The target is a TetR family transcriptional regulator C-terminal domain-containing protein from an unclassified Paenibacillus.

Target sequence: MADDKMNAMVENSSEHFKNMPSAADQIRYMFDRFRQQSLDELRKWLAFHLEFMLYAARQPELTERWNQYASKALLFMQEIMEGGIKTGEFRSDLDIAAASLLFWSVRDGLALQFMLSGEETDYKSMINEMEKKVFRYIIG

Starting minibinder sequence: SEKEELIKFVAAIRAKYFGGDDDDDDIDEDKAEEIVRKAADKNNGDPVLAFFIISLLMSGDPELAAYLEENN

Predicted structure:
Amino acid sequence: MADDKMNAMVENSSEHFKNMPSAADQIRYMFDRFRQQSLDELRKWLAFHLEFMLYAARQPELTERWNQYASKALLFMQEIMEGGIKTGEFRSDLDIAAASLLFWSVRDGLALQFMLSGEETDYKSMINEMEKKVFRYIIG
Amino acid sequence: SEKEELIKFVAAIRAKYFGGDDDDDDIDEDKAEEIVRKAADKNNGDPVLAFFIISLLMSGDPELAAYLEENN
């Protein structure tokens, strides 16, 4: 039941995402999803994520497995950035590794900045500003 | 076992941060353990991958979760 719902959610989202008309739309969609999360949900997620990360950091074998899976987030976004270069949406000289890291760093940095304090409207406003900065970097 | 301890740890921290609300989505530690165990079993018995899948669903990134499942 819970795993069936998780499987359906993952499959439906992947199909919709793959059928989006452009890489810019895919990145915009990811920022839209980030904006839709409440600050309360963000704080719960970050606490869950950080506790496991700190636990894993104390055990070299878990650190290695953590890094193995975490690096795939970078590859996921690099593939989107490559698609945008191919279509001419993004500048042809884009450093896709730097762009991918920038994308995830913005999200993680905002989560950390608002983990213990800050208001919902300020949080959403900063997401909007960071989206503008990311697009300025990748488009040029 | 190390796998069993990891499943229980992930379940405990999930219940800690998502339990106690009046929302229908509240879960206790036993339900959290069931969810984590099923995710691990689906992902070659790997609780670290299960953690990432659960974390990405919580962060609103099911597309990356799918990518991880396809590319592990």

Every structure and every effect on binding described here is a model's prediction, and none is measured.

## Step 1: D25W

What does D25W, which puts a large aromatic side chain in a binder loop, do to the design? Predicted binding stays about the same. D25 has no lasting contact with the target, while W25 rests against the target's M9, so a new contact need not bring a gain. The starting design remains the reference, the best design so far, on which each mutation is made and judged.

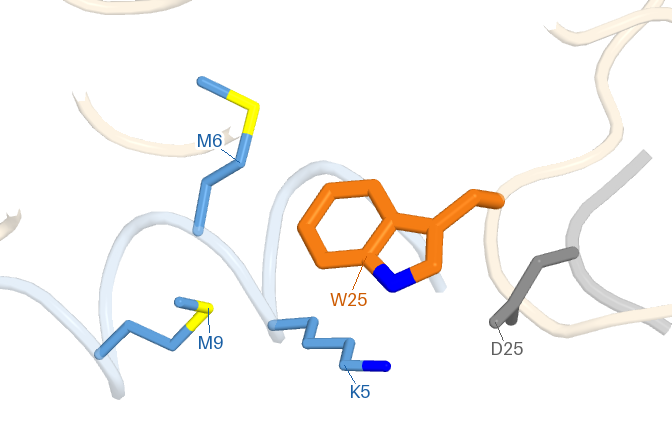
D25W is shown with the old side chain in gray, the new one in orange and the target's K5, M6 and M9 in blue. Only one of the repeated predictions is pictured each time, with dashes for its possible hydrogen bonds; only those that persist from model to model count as bonds in the text.

## Step 2: E63R

What if E63R reverses a charge in the binder's fourth helix? The predicted effect is negative, and E63 stays. The glutamate forms a salt bridge with the target's R33. Arginine hydrogen-bonds to the target's Q26 instead, and the bridge from binder E70 to target K18 also disappears. The new bonding probably cannot repay the lost charge pairing.

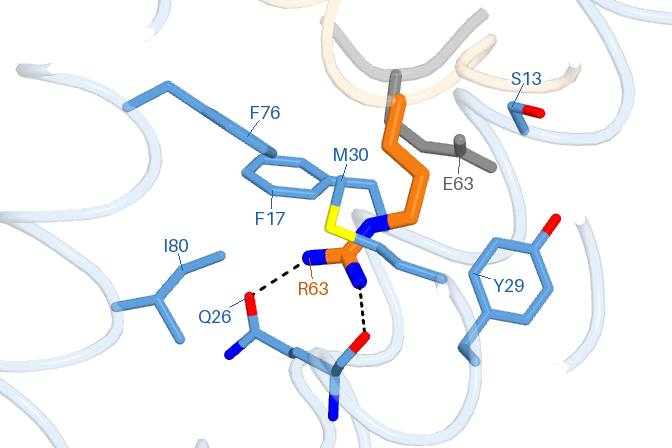
E63R is shown with the target's S13, F17, Q26, Y29 and F76.

## Step 3: A66I

How does A66I, a larger side chain on the same helix, fare? The model finds little difference, so the reference stands. Alanine only grazes the target's V10 and S14, and isoleucine settles against both to no evident benefit.

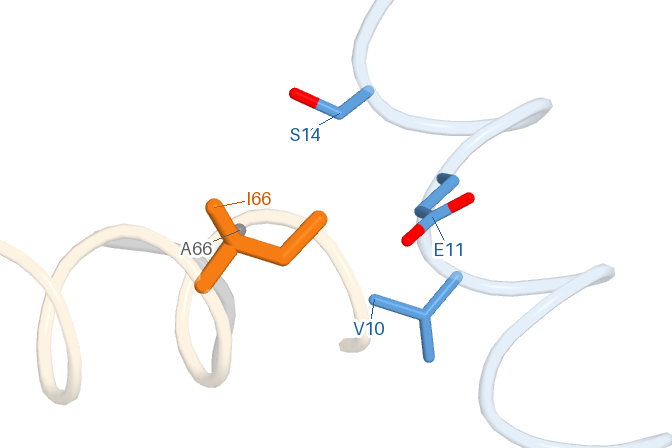
A66I appears beside the target's V10, E11 and S14.

## Step 4: L64F

What happens when L64F brings a ring to the fourth helix? Predicted binding is weaker, and the mutation is dropped. Leucine nestles against the target's A73, F76 and W104. Phenylalanine keeps these partners and adds target K72, but binder Y67 loses its packing there and binder E63 leaves target F76. The ring may be crowding its neighbors.

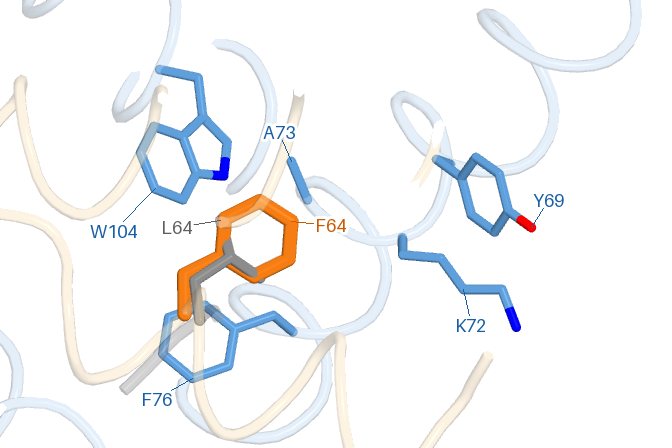
L64F is drawn among the target's K72, A73, F76 and W104.

## Step 5: L57V

What comes of shortening a side chain in the third helix with L57V? The mutation is computed to be favorable and joins the reference. Leucine lies against the target's M6 and V10, valine against M6 and M9. Binder I54 now reaches M6 as well, and binder K38 gains a salt bridge to target D3. A smaller hydrophobic group may let this target helix sit more snugly.

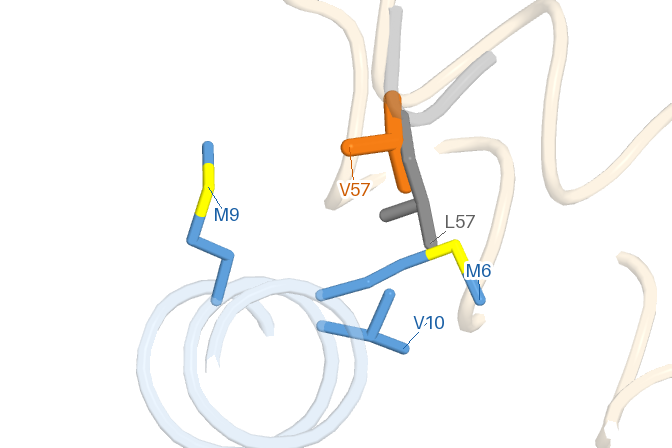
L57V is shown with the target's M6, M9 and V10.

## Step 6: G60P

Does G60P, which stiffens the loop before the fourth helix, matter? By the model it hardly does, and glycine is retained. Proline presses on the target's R33 and Q37, which glycine only brushes, but binder K38 loses its bridge to target D3. Gains and losses may cancel.

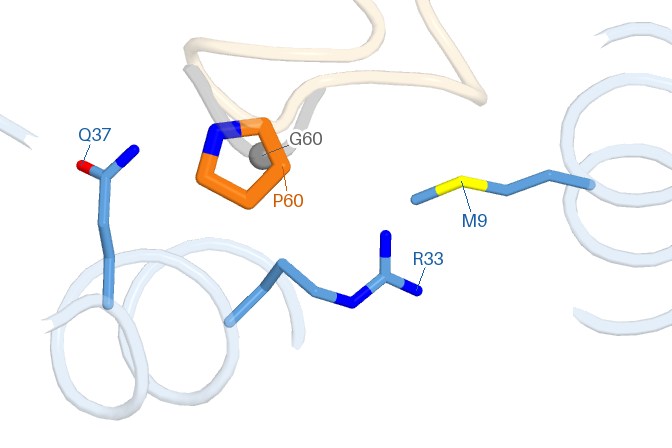
G60P appears with the target's M9, R33 and Q37.

## Step 7: E69W

What about E69W, near the binder's C-terminus? The design is far less likely to bind, by the model, and is set aside. Glutamate just skims the target's V10, whereas tryptophan leans on the target's N7. Some contacts form elsewhere, while binder M58 lets go of target W45 and F48. These shifts do not clearly explain so large a drop.

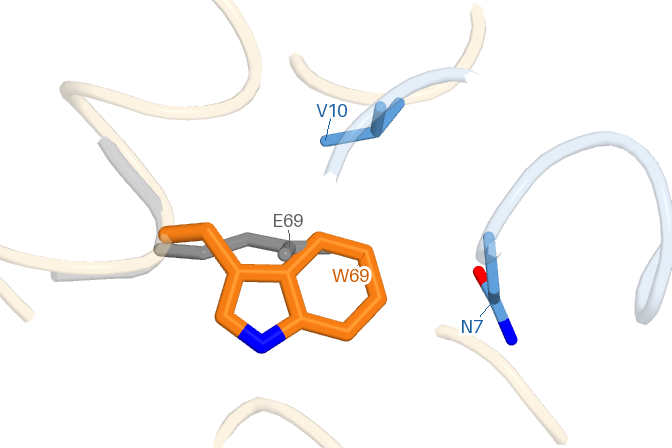
E69W is drawn near the target's N7 and V10.

## Step 8: N71D

How does the binder's tail take N71D, an acid in place of an amide? The mutation is computed to be unfavorable and is not kept. N71 makes a backbone hydrogen bond with the target's K72, while D71 scarcely meets that lysine. A complementary charge apparently does not make up for the bond.

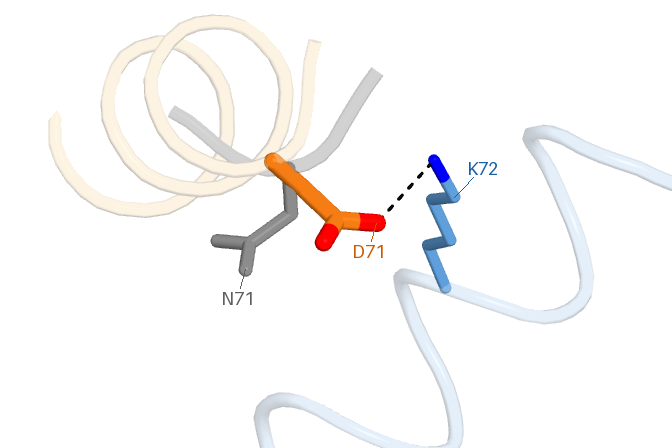
N71D is shown beside the target's K72.

## Step 9: I54A

What follows when I54A trims a side chain in the third helix? Predicted binding weakens, so I54 remains. Isoleucine spans the target's M6 and F48, and alanine keeps only a faint touch on M6. Binder V10 and R14 also lose F48, suggesting that I54 helps organize the packing around that ring.

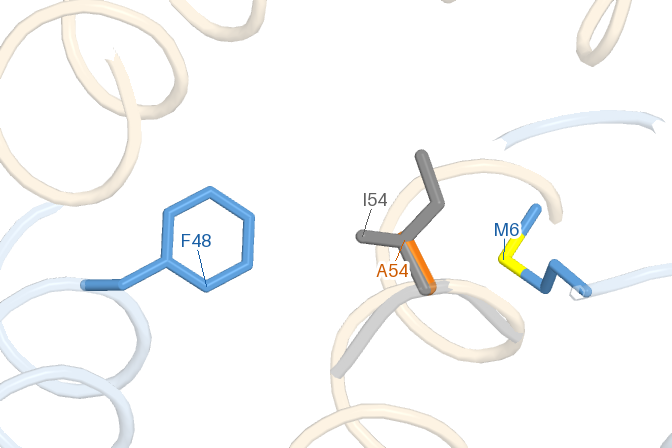
I54A appears with the target's M6 and F48.

## Step 10: F52W

And if F52W enlarges a ring on the binder's third helix? The predicted effect is about neutral, leaving the reference as it is. Tryptophan keeps phenylalanine's contacts with the target's W66, Y69 and A70 and adds H49, while binder V57 slips off target M9. The site seems to have room for either ring.

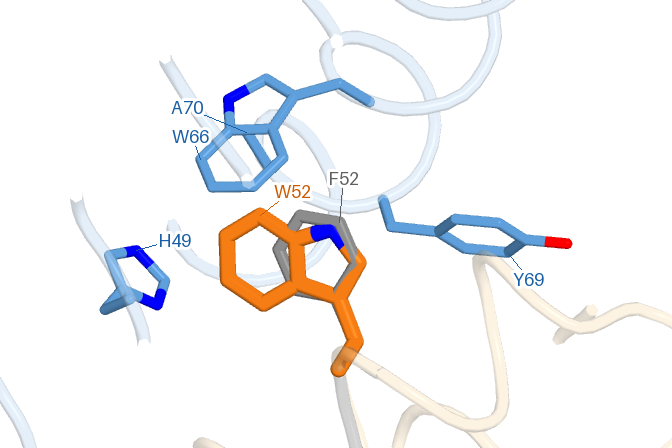
Binder F52W is drawn among the target's H49, W66, Y69 and A70.

## Step 11: Y67L

What does Y67L, an aliphatic side chain for an aromatic one, do in the fourth helix? Predicted binding is much weaker, and tyrosine stays. Y67 lies along the target's K72, F76 and E79 and hydrogen-bonds to E79. Leucine holds only F76, and binder N71 loses its bond to K72. Both ring and hydroxyl plausibly matter, though this step cannot separate them.

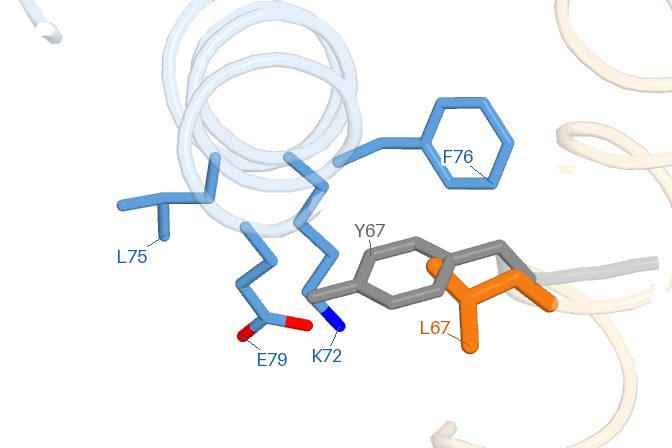
Y67L is shown with the target's K72, L75, F76 and E79.

## Step 12: E69Y

How does binder position 69 respond to a more polar aromatic, E69Y? The predicted effect is strongly negative, and the mutation is discarded. Tyrosine finds no stable partner, lacking even glutamate's light touch on target V10, and binder V57 loses target M9. Both aromatics fare badly here, so glutamate may contribute through its charge or the binder's own structure, but the contacts leave this open.

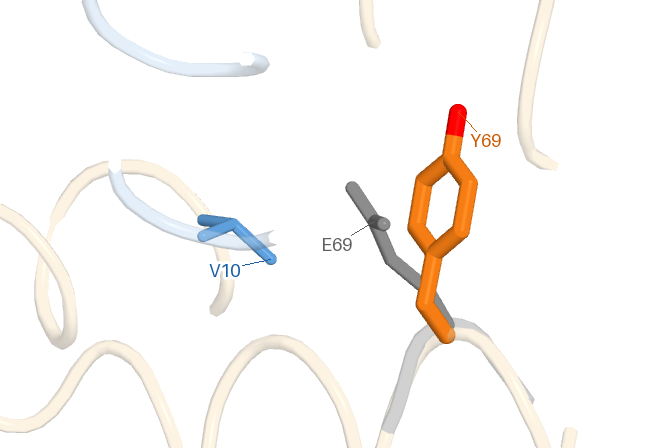
E69Y appears with the target's V10.

## Step 13: P62K

What happens with P62K at the start of the fourth helix? The model makes this design less likely to bind, so proline is kept. P62 fits against the target's M9, V10, S13 and R33. Lysine retains only the packing on M9 and brings a positive charge near R33, so lost fit and repulsion probably both count.

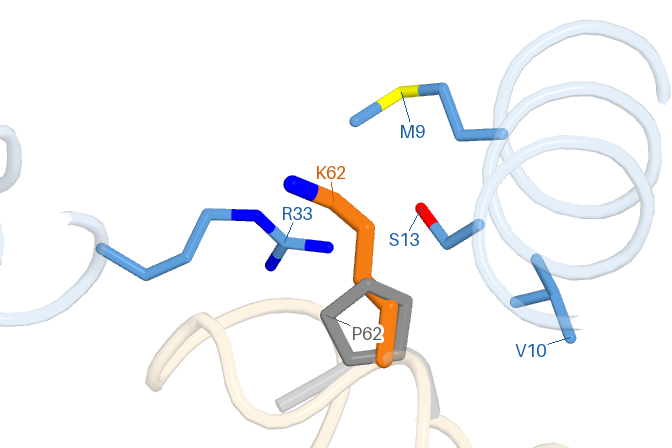
P62K is drawn with the target's M9, V10, S13 and R33.

## Step 14: I13A

What does I13A do in the binder's first helix? It is computed to be highly unfavorable and goes no further. Isoleucine contacts the target's F48, E51 and F52, while alanine reaches only F48. A methyl group is likely too small to cover this largely aromatic patch.

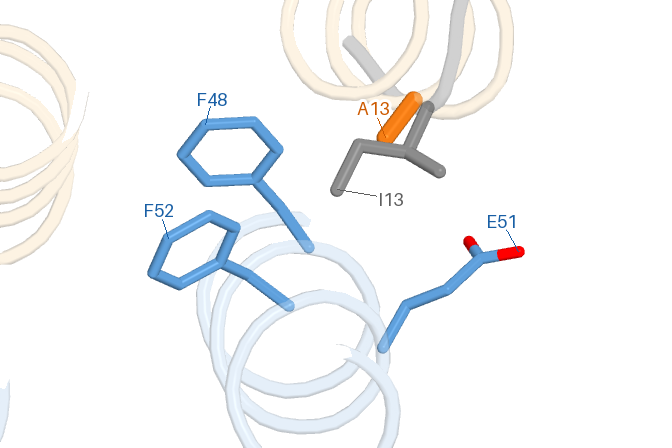
I13A is shown against the target's F48, E51 and F52.

## Step 15: A66V

Back in the fourth helix, where does A66V lead? Predicted binding is weaker, and alanine remains. Valine rests on the target's V10 and S14, which alanine hardly reaches. Isoleucine makes the same contacts without penalty on the earlier reference, so they do not explain this result.

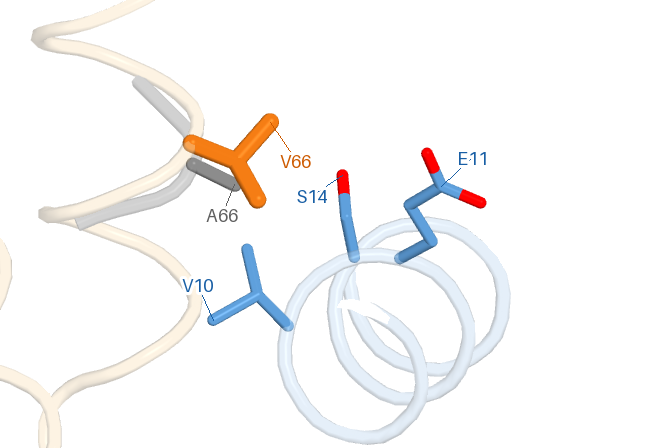
A66V appears beside the target's V10, E11 and S14.

## Step 16: V57F

What if V57F places a ring in the third helix? The predicted effect is negative, so valine holds its place. Phenylalanine adds the target's V10 to valine's partners, M6 and M9, but binder I54 loses M6. That contact is also absent with leucine at 57, which suggests that larger side chains prop the target helix away.

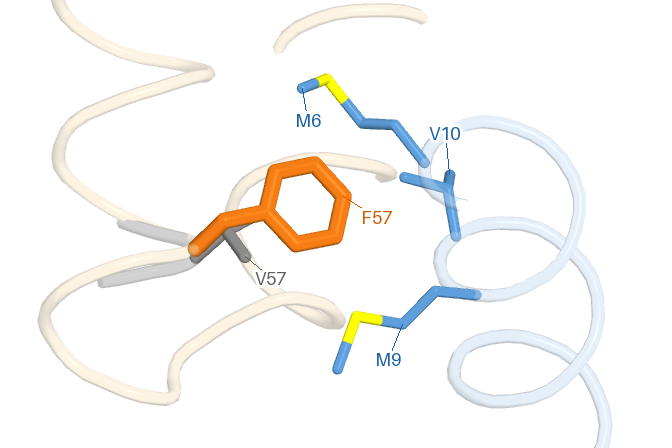
V57F is drawn with the target's M6, M9 and V10.

## Step 17: I13M

How does I13M, a flexible chain in place of a branched one, compare? It is computed to be unfavorable, and the reference is unchanged. Methionine keeps the target's F48 and E51 but misses F52. Alanine loses more of this patch and fares worse still, so full coverage appears to matter.

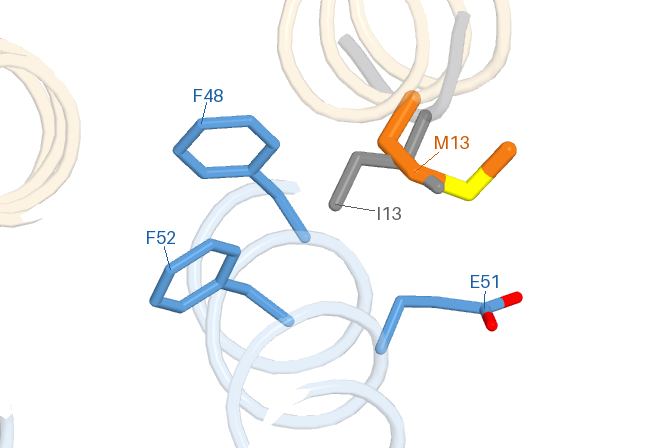
I13M is shown with the target's F48, E51 and F52.

## Step 18: L64A

What results when L64A shrinks a side chain in the fourth helix? Binding becomes far less likely, by the model, and leucine stays. Its packing on the target's A73, F76 and W104 vanishes, and the binder shifts position, leaving alanine in glancing contact with target M9. With phenylalanine also disfavored, leucine looks like an anchor of well-matched size.

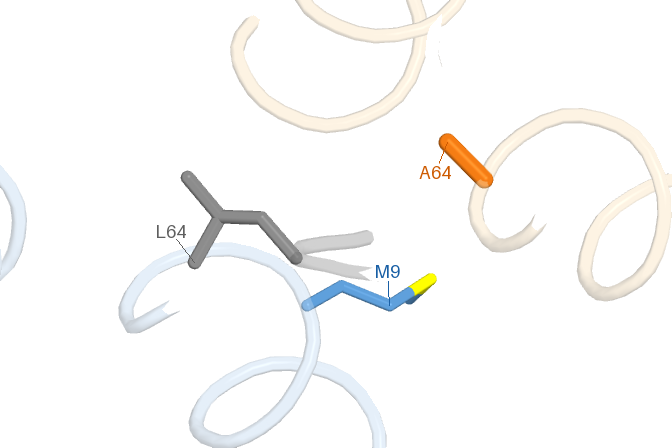
L64A is shown near the target's M9, with the old binder superimposed on the new pose.

## Step 19: R14L

What is the effect of R14L, which removes a charge from the first helix? Predicted binding is stronger, and the mutation enters the reference. Both side chains lie against the target's F48, and leucine may be the better partner for that nonpolar ring. The contacts alone do not show why, since binder V57 loses target M9 and binder M58 loses target W45 and F48.

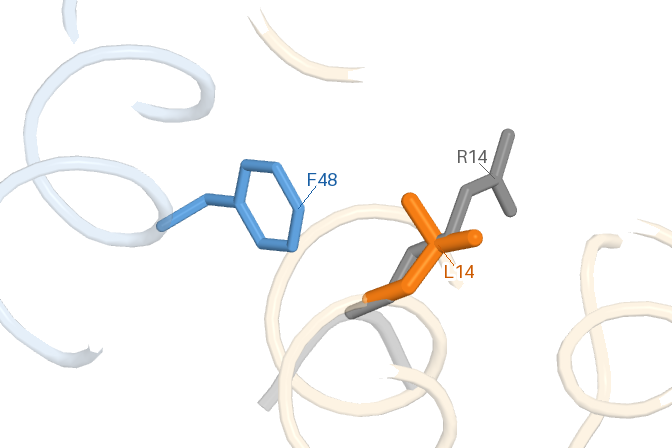
R14L appears beside the target's F48.

## What the target asks of a binder

The best design overall carries L57V and R14L, and its predicted binding is far stronger than that of the start, with a confidently modeled interface.

Final sequence: SEKEELIKFVAAILAKYFGGDDDDDDIDEDKAEEIVRKAADKNNGDPVLAFFIISLVMSGDPELAAYLEENN

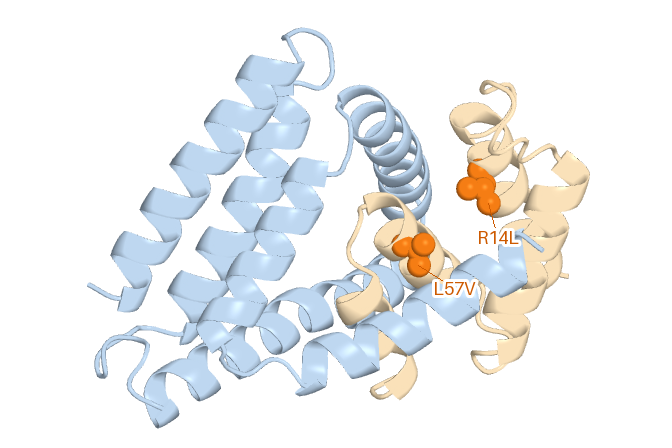
The final complex is shown with the target in pale blue, the binder in pale orange and the side chains from R14L and L57V as orange spheres.

The predictions favor hydrophobic side chains of matched size. Binder I13 covers the target's F48 and F52, I54 and L14 also meet F48, and L64 sits against target A73, F76 and W104. A compact valine at binder position 57 suits the surface around target M6, while position 52 accepts phenylalanine or tryptophan.

Around this core, they favor proline at binder position 62 and specific polar partners: E63 for target R33, Y67 for target E79 and N71 for target K72.

They disfavor alanine at binder positions 13, 54 and 64, methionine at 13, valine at 66, leucine at 67, aspartate at 71, aromatic rings at 57, 64 and 69, and positive charge near the target's R33. Added contacts alone, as at binder positions 25, 60 and 66, bring no predicted gain.